# Antibody mutations against a Desulfovibrio piger glycosyltransferase

The target is a glycosyltransferase family 2 protein from Desulfovibrio piger.

Target sequence, possibly a single domain: MPAISVLLPVYNAAHFIEKAITSILTQTMKNFEFIIINDGSTDSSGEILQKFAHKDIRIRLVQRPNKGLISTLNEGIALARSPFIARMDADDIRTPQSAKMSI

Starting antibody Fv, numbered sequentially along each chain: VH: QVQLVESGGGLVQPGGSLRLSCAASGLTLDDYLMNWVRQAPGKGLEWVSVITSIGDTYYADSVKGRFTISRHNSKNTLYLEMNSLRPEDTAVYYCARGTYTYPYAFDVWGQGTTVTVSS VL: DIQLTQSPSSLSASVGDRVTITCQASQDIGSYLNWYQQKPGKAPKLLIYDASKLQTGVPSRFSASGSGTDFTFTISSLQPEDIATYYCQHDYGDGGGLWTFGGGTKVEIK

Predicted starting complex, target first:
């Protein structure tokens, strides 16, 4: 189905997530799912993520109480429909790795 | 107090056209994923189409090229323009709001409007 | 493409009975399954999302569980107002726009 599953864990990243999400959504490679897990943020991260989820059906947003990064990454891997998973961090907008990268 | 009300259904001959409307109250349509879902007589539910908050549209294969989903933001109204209608398009048509968290579900439904395609 | 197979297609039970409905996915879908109730002549109503989470206002006699390919919906004590057809639904989610419903299970009172 999707060629790549992009995984974005979010915790208190309101400052960064708009640019991070936009950089993925505007990639030339279009055939991906975008799994975003809000790990119980206490800032405006959740509100920002909700707006993006209504804009693009490739986004799969999960919002739930904090469980920590490792639990969040494991949850995202379990949700992924592609055998190829790319992790992105909310503050990583410089040079995301190639969509062909294997995890 | 969110409400969706469909209208525009009726009897039409095969090959004909019809435009369905869904008026929304208690929500702003362009903030949500908005859908059409249909149900043929005695049959199950079938998703038909979705429009995103920024206007991107997607269709089930059974209606692609014949149906057009659209939205008029100032009227807060969703539309389904149906062309080249076939007898198998006979159904109750519901508009439905998609949830914004995964897995996507349909959490608000209208009462439906009936389309009958027969000669 | 993902197919959802509901069993049984119909059932009859007495008031107070425990009712169990199954939904089987053609491949592993994690917990990405929702359940709807449709009473005769009415629009569907979301009861359960994410395999097991009750929607606000849904009576506690309704529950569901499962993950992967096998999902179960339960009414612990059937009431007369529970006469309905119940549907499972999966979001296909690949940008192709396929939201898949099961075939439905009609529940009647003996």
């Amino acid at each position: 189905m999707p060629a790549i599953s992009v995984l974005l864990p979010v915790y208190n990243a309101a400052h960064f997530i708009e640019k991070a999400i936009t950089s993925i959504l505007t990639q030339t490679m279009k055939n991906f799912e975008f799994i975003i897990i809000n790990d119980g943020s206490t800032d405006s991260s959740g509100e920002i993520l909700q707006k993006f989820a209504h804009k693009d059906i490739r986004i799969r947003l999960v919002q739930r109480p904090n469980k920590g990064l490792i639990s969040t990454l494991n949850e995202g891997i379990a949700l992924a429909r592609s055998p190829f998973i790319a992790r992105m961090d909310a503050d990583d907008i410089r040079t995301p790795q190639s969509a062909k990268m294997s995890i | 107090q969110v409400q969706l009300v469909e209208s525009g259904g009726g009897l039409v001959q095969p090959g004909g056209s019809l435009r369905l409307s869904c008026a929304a109250s208690g929500l702003t349509l362009d903030d949500y994923l908005m859908n059409w879902v249909r149900q043929a007589p005695g049959k199950g539910l079938e998703w038909v189409s979705v429009i995103t908050s920024i206007g991107d549209t997607y269709y089930a294969d059974s209606v692609k090229g014949r149906f057009t989903i659209s939205r008029h933001n100032s009227k807060n109204t969703l539309y389904l323009e149906m062309n080249s209608l076939r007898p198998e398009d006979t159904a109750v048509y519901y508009c439905a709001r998609g949830t914004y968290t995964y897995p996507y579900a349909f959490d608000v439904w209208g009462q439906g409007t009936t389309v009958t395609v027969s000669s | 493409d993902i197919q959802l197979t509901q069993s049984p297609s119909s059932l009859s039970a007495s008031v107070g009975d425990r009712v169990t409905i199954t939904c089987q996915a053609s491949q592993d879908i994690g917990s990405y399954l929702n359940w709807y109730q449709q009473k005769p002549g009415k629009a569907p109503k979301l009861l359960i999302y994410d395999a097991s989470k009750l929607q606000t206002g849904v009576p506690s006699r309704f529950s569901a569980s499962g993950s992967g390919t096998d999902f179960t919906f339960t009414i612990s004590s059937l009431q007369p107002e529970d006469i309905a057809t119940y549907y499972c639904q999966h979001d296909y989610g690949d940008g192709g726009g396929l939201w898949t419903f099961g075939g439905g299970t009609k529940v009647e009172i003996k």

All structures and binding effects here are model predictions, not experimental findings.

## Trial 1: light-chain D91N

Problem: The starting design is the incumbent. What does neutralizing this CDR-L3 aspartate do?

Solution: Predicted affinity increases, and D91N is carried forward. Asp91 forms a salt bridge with target Arg60, whereas Asn91 has no steady contact. A backbone hydrogen bond to target His54 also shifts from heavy-chain Asp31 to Leu33. These contacts do not explain the gain.

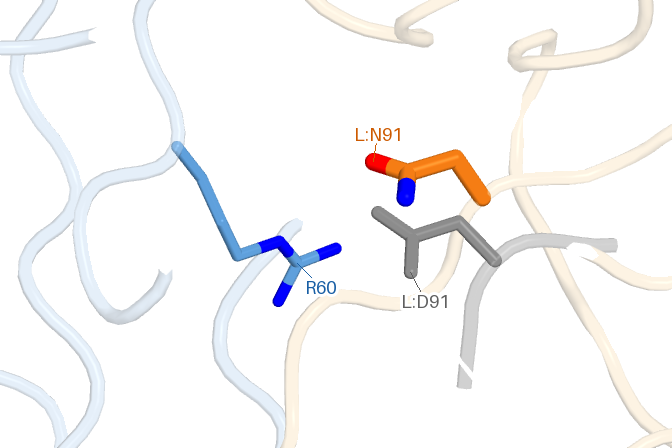
Light-chain D91N near target Arg60, with the old side chain gray, the new one orange and target residues blue. Each close-up shows one of several predicted models, with close polar atoms joined by dashes; some don't hold up in repeat predictions, and the text doesn't count them.

## Trial 2: heavy-chain I54D

Problem: How does aspartate compare with isoleucine here in CDR-H2?

Solution: I54D comes out far behind in the prediction. Both residues rest against target Lys55, but aspartate forms no salt bridge, and contacts with target Leu61, Val62 and Gln63 disappear elsewhere. Isoleucine may better suit the lysine's hydrocarbon stem.

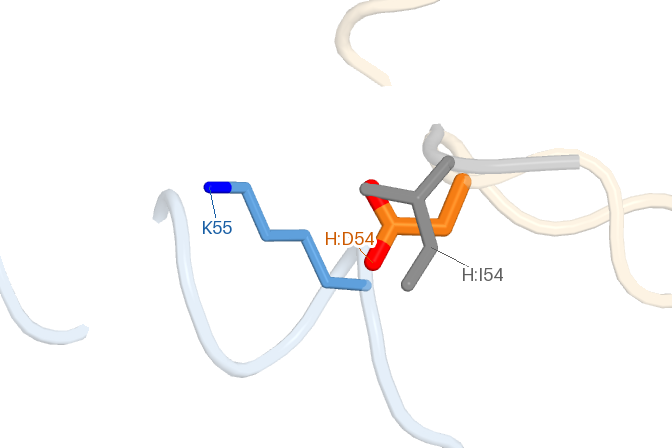
Heavy-chain I54D beside target Lys55.

## Trial 3: heavy-chain L33F and Y102T

Problem: What follows from adding a ring in CDR-H1 and removing one in CDR-H3?

Solution: The calculation disfavors the pair. Phe33 keeps leucine's contacts with target His54 and adds Ile57. Thr102, however, loses tyrosine's packing and hydrogen bonds with target Arg60 and Leu61. That loss is the likelier cause, though neither mutation is tested alone.

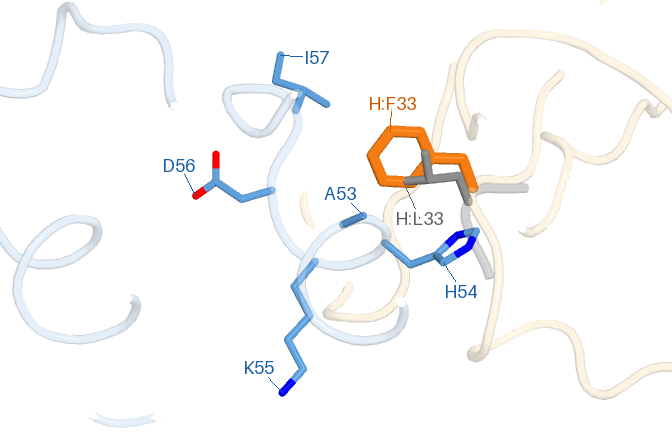
Heavy-chain L33F near target residues Ala53 through Ile57.

## Trial 4: heavy-chain Y100R, light-chain Y92E and G93L

Problem: How do these changes to both CDR3 loops fare?

Solution: The variant is a better predicted binder and becomes the incumbent. Heavy-chain Arg100 trades tyrosine's packing on target Gln50 and His54 for a backbone hydrogen bond to His54. Light-chain Glu92 gives up tyrosine's contacts with target Arg81, while Leu93 packs against target Arg60, supplying a side chain that glycine lacks. This trial alone cannot apportion the credit.

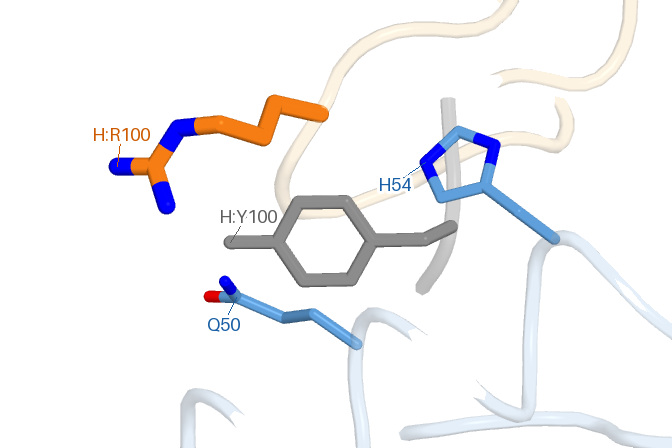
Heavy-chain Y100R near target Gln50 and His54, with the old binder laid onto the new pose.

## Trial 5: heavy-chain R100Y

Problem: What happens when this CDR-H3 tyrosine alone is restored?

Solution: Predicted affinity decreases sharply, so Arg100 stays. Tyr100 again packs against target Gln50 and His54, and heavy-chain Tyr102 regains bonds to target Arg60 and Leu61. But heavy-chain residues 99 and 100 lose backbone hydrogen bonds to His54, and Thr101 and Pro103 lose packing on the same target helix. In this background, arginine seems to seat the loop better.

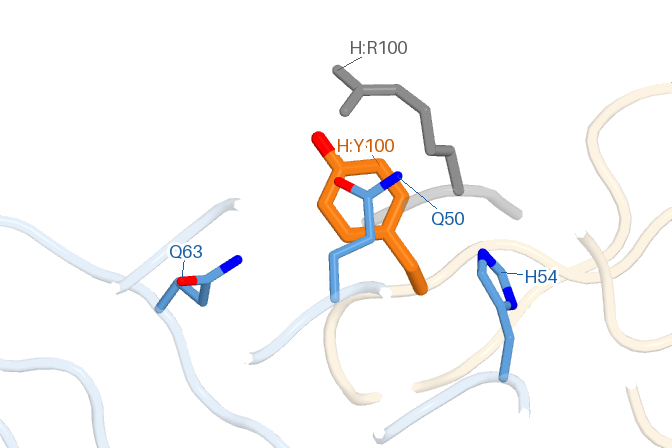
Heavy-chain R100Y with target Gln50, His54 and Gln63.

## Trial 6: heavy-chain R100Y and Y104R

Problem: What if the same reversion accompanies an arginine further along CDR-H3?

Solution: The pair comes out ahead in the prediction, and both mutations are kept. Tyr100 exchanges arginine's backbone bond for packing on target Gln50, His54 and Leu61. Where Tyr104 hydrogen-bonds to the backbone of target Ile59 and Leu61, Arg104 bonds to that of Ala53, Asp56, Ile57 and Ile59.

Only Y104R separates this variant from trial 5, so it accounts for the turnaround. Arginine's several hydrogen-bond donors probably suit the carbonyl oxygens gathered where the target helix ends and turns toward a strand.

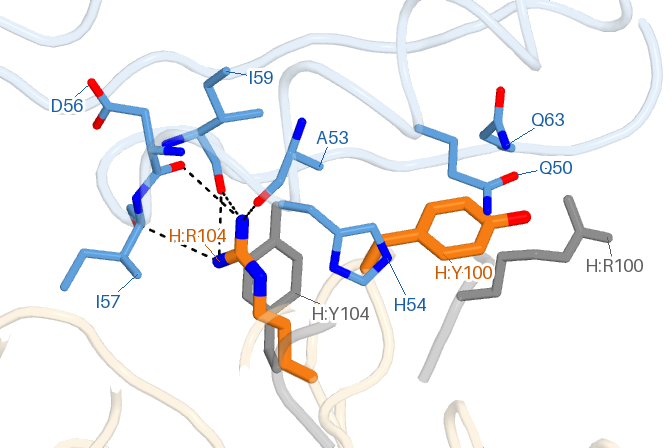
Heavy-chain Y104R and R100Y with target Gln50, Ala53, His54, Asp56, Ile57, Ile59 and Gln63.

## Trial 7: heavy-chain Y32A, D56I and G98S

Problem: What is the effect of one mutation in each heavy-chain CDR?

Solution: The variant is a much poorer predicted binder. Tyr32 packs against target His54, which Ala32 only grazes. Position 56 stays peripheral to target Lys55, and Ser98 loses glycine's faint contact with His54. A new salt bridge from heavy-chain Asp31 to target Lys51 does not compensate. Losing the ring may matter most, but its effect is not isolated.

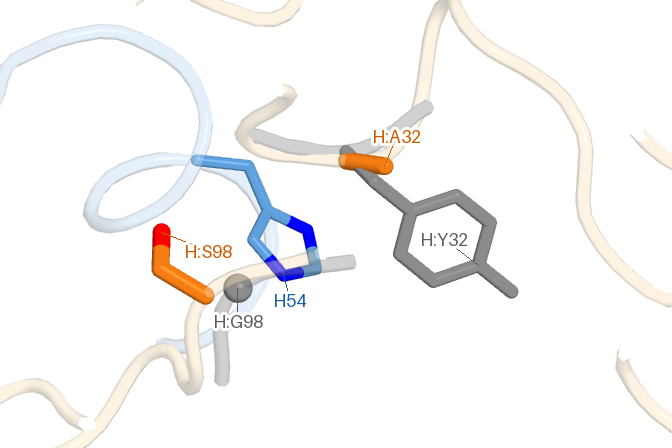
Heavy-chain Y32A and G98S near target His54.

## Trial 8: heavy-chain L33I, S53K and Y58D

Problem: How do a branching change in CDR-H1 and two new charges in CDR-H2 fare?

Solution: The calculation strongly disfavors them and yields no reliable pose. In the incumbent, Leu33 and Ser53 pack against and hydrogen-bond to target His54, while Tyr58 covers target Ile57. Lysine could crowd serine's site, and aspartate is a poor partner for isoleucine, but both explanations are conjecture.

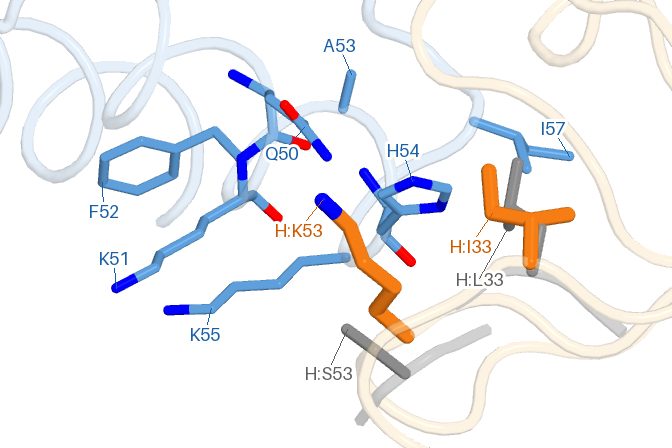
Heavy-chain S53K and L33I near target Gln50 through Lys55 and Ile57, with the variant laid onto the earlier design's pose.

## Trial 9: heavy-chain T52Y and I54V, light-chain D94S

Problem: What comes of resizing two CDR-H2 residues and removing a CDR-L3 charge?

Solution: Predicted affinity decreases steeply, and the binder's placement becomes uncertain. The incumbent's heavy-chain Thr52 and Ile54 pack against target Lys55, with Thr52 also bonding to its backbone. Light-chain Asp94 forms a salt bridge with target Arg81, which serine cannot do. Any of the three could contribute.

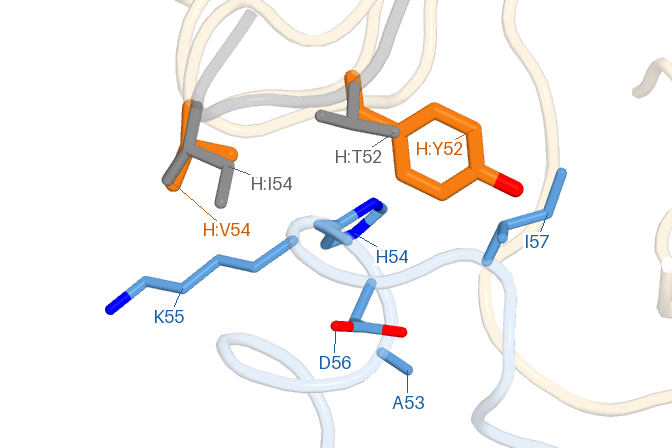
Heavy-chain T52Y and I54V near target Ala53 through Ile57.

## Trial 10: heavy-chain T101Q, light-chain Y32H

Problem: Do these CDR-H3 and CDR-L1 substitutions shift the prediction?

Solution: The prediction hardly moves, and the incumbent stays. Heavy-chain Gln101 replaces threonine's packing on target Leu61 with packing and a hydrogen bond at target Gln63. Light-chain His32 rests on target Leu79, as tyrosine does, so one ring apparently substitutes for another.

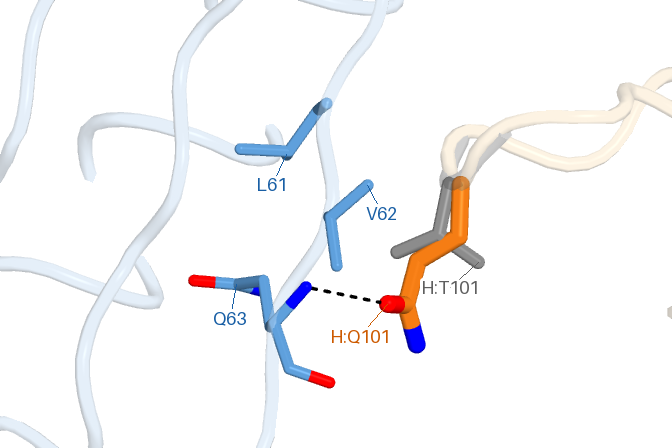
Heavy-chain T101Q beside target Leu61, Val62 and Gln63.

## Trial 11: light-chain Y32N

Problem: What does a small amide do at this CDR-L1 position?

Solution: Predicted affinity is essentially unchanged, and Tyr32 is retained. Asn32 loses the contact with target Leu79, while heavy-chain Arg104 gains packing on target Ile57. The light-chain ring appears to contribute little.

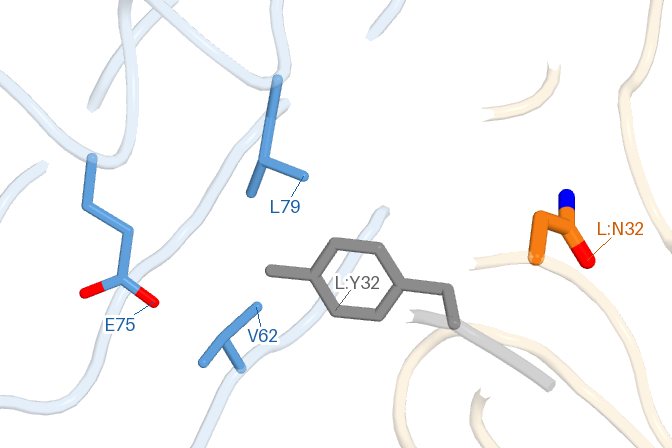
Light-chain Y32N near target Val62, Glu75 and Leu79.

## Trial 12: heavy-chain S53Q and Y58L, light-chain D94L

Problem: How do glutamine and leucine in CDR-H2 fare alongside leucine in CDR-L3?

Solution: The trio falls far behind in the prediction. Heavy-chain Gln53 keeps the bond between backbones but loses serine's other contacts with target His54, leaning on Lys55 instead. Heavy-chain Leu58 still covers target Ile57. Light-chain Leu94 replaces the salt bridge to target Arg81 with packing on Pro2 and Arg81. The lost polar contacts plausibly outweigh the added packing.

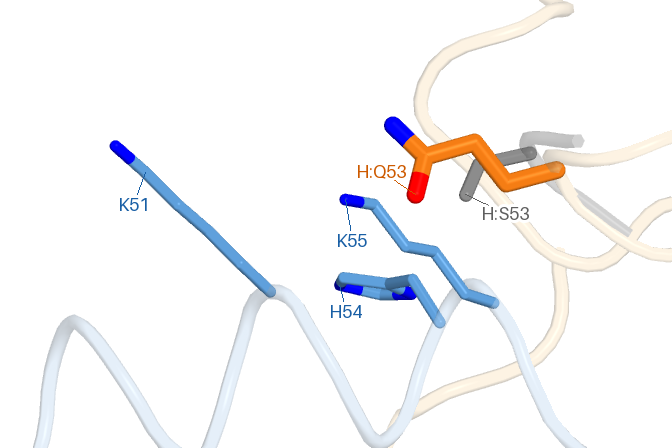
Heavy-chain S53Q near target Lys51, His54 and Lys55.

## Trial 13: heavy-chain T52Y and R104Y, light-chain G30F

Problem: What do three added aromatic rings do?

Solution: They give a far poorer predicted binder, with no trustworthy pose. Light-chain Gly30 has no steady contact to lose, but heavy-chain Thr52 holds target Lys55, and tyrosine cannot reproduce Arg104's fan of hydrogen bonds. Trial 5 already suggests that Tyr104 is costly alongside Tyr100.

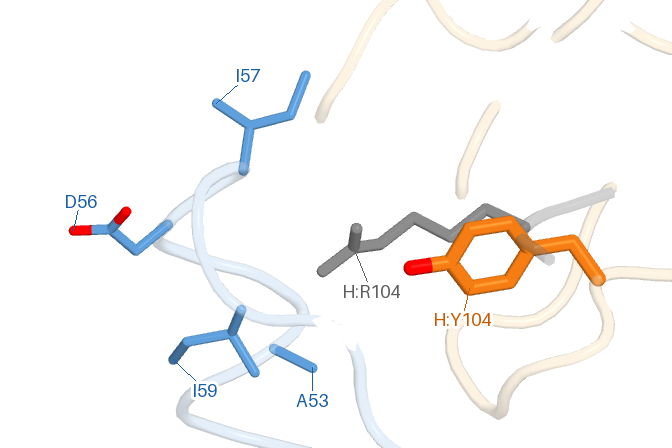
Heavy-chain R104Y near target Ala53, Asp56, Ile57 and Ile59.

## Trial 14: heavy-chain R104L, light-chain L98H

Problem: How do leucine in CDR-H3 and histidine in CDR-L3 compare with the incumbent?

Solution: The pair is heavily disfavored by the calculation. Heavy-chain Leu104, with no side-chain donors, loses all of arginine's bonds to the target backbone. Light-chain His98 gives up only a glancing contact with target Ile57, so R104L is the likelier cause.

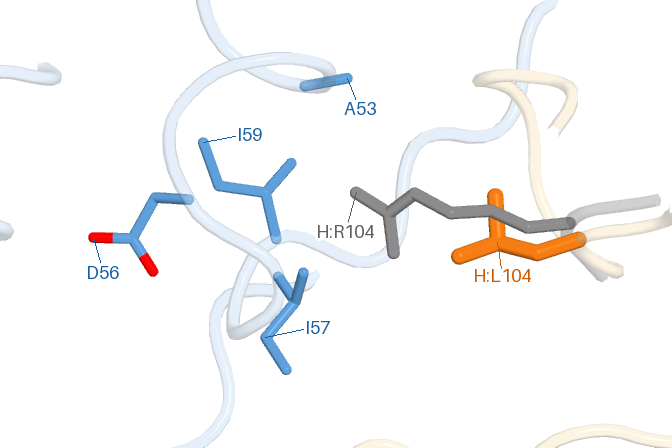
Heavy-chain R104L near target Ala53, Asp56, Ile57 and Ile59.

## Trial 15: heavy-chain D56N and Y102F

Problem: What is the effect of removing a CDR-H2 charge and a CDR-H3 hydroxyl?

Solution: The variant draws level in the prediction and is not adopted. Position 56 still just brushes target Lys55. Phe102 loses the hydrogen bond to target Arg60 but keeps packing on Arg60 and Leu79 and the backbone bond with Leu61. Together with trial 3, this suggests that the ring matters more than its hydroxyl.

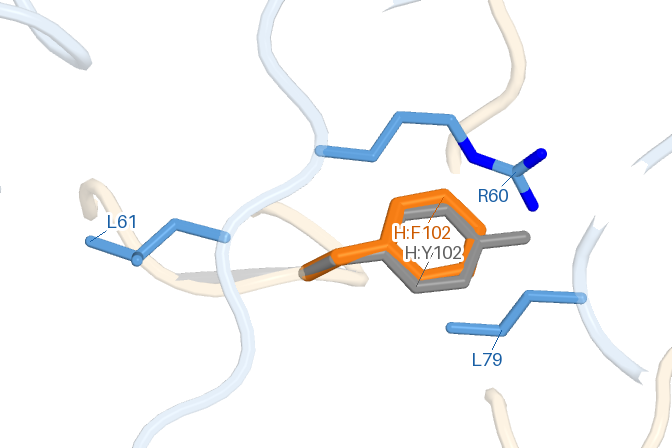
Heavy-chain Y102F with target Arg60, Leu61 and Leu79.

## Trial 16: light-chain L93R

Problem: What does a positive charge do at this CDR-L3 position?

Solution: The calculation shows no clear preference, so Leu93 remains. Leucine now packs against target Ile57 and Arg58, whereas arginine keeps only Arg58. Its long hydrocarbon stem may partly stand in for leucine.

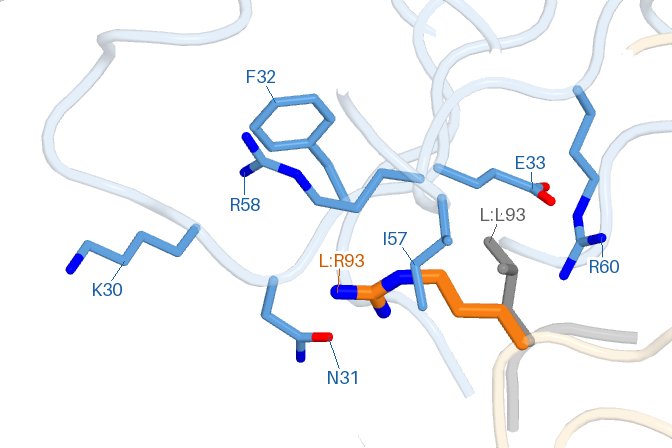
Light-chain L93R near target Lys30 through Glu33, Ile57, Arg58 and Arg60.

## Trial 17: heavy-chain D31Y

Problem: How does tyrosine compare with aspartate here in CDR-H1?

Solution: Predicted affinity stays about the same, and the incumbent stands. Tyr31 packs against target His54, which aspartate scarcely reaches, but heavy-chain Leu33 loses its backbone hydrogen bond to His54. The two changes may cancel.

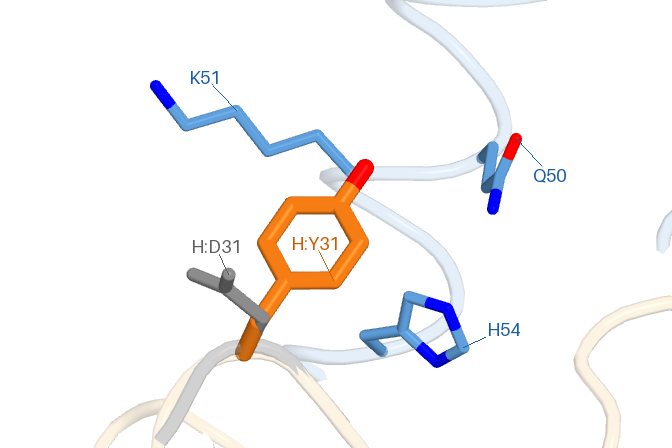
Heavy-chain D31Y near target Gln50, Lys51 and His54.

## The final design

The best design is that of trial 6, carrying heavy-chain Y104R and light-chain D91N, Y92E and G93L. It is a far better predicted binder than the start, with a confidently modelled interface.

Final sequence: VH: QVQLVESGGGLVQPGGSLRLSCAASGLTLDDYLMNWVRQAPGKGLEWVSVITSIGDTYYADSVKGRFTISRHNSKNTLYLEMNSLRPEDTAVYYCARGTYTYPRAFDVWGQGTTVTVSS VL: DIQLTQSPSSLSASVGDRVTITCQASQDIGSYLNWYQQKPGKAPKLLIYDASKLQTGVPSRFSASGSGTDFTFTISSLQPEDIATYYCQHNELDGGGLWTFGGGTKVEIK

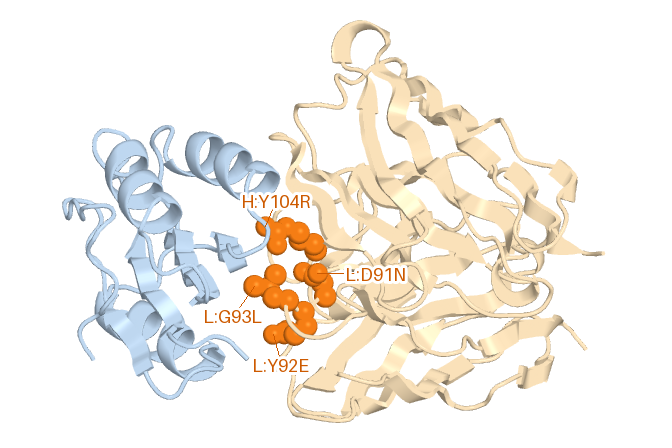
The final complex, with the target pale blue, the binder pale orange and side chains that differ from the start as orange spheres.

## What this target wants from a binder

The predictions favor an arginine at heavy-chain 104, donating hydrogen bonds to the target backbone at Ala53, Asp56, Ile57 and Ile59. Nearby, they favor a ring at heavy-chain 102 against target Arg60. Heavy-chain 100 depends on context: tyrosine works with Arg104, but arginine is preferred with Tyr104.

Target His54 and Lys55 are held by heavy-chain Tyr32, Leu33, compact Thr52 and Ser53, and hydrophobic Ile54, with Tyr58 covering target Ile57. Of these, only Ile54 is tested alone. Light-chain Glu92 and Asp94 both form salt bridges with target Arg81 in the final model, although Glu92 also lies near the like-charged target Glu33. Heavy-chain 31 and 101 and light-chain 32 and 93 tolerate the alternatives tried in this design.

The predictions argue against aspartate at heavy-chain 54 and against replacing Arg104. More tentatively, since these changes come in groups, they disfavor bulk at heavy-chain 52 or 53, ring loss at heavy-chain 32 or 102, and removal of the charge at light-chain 94.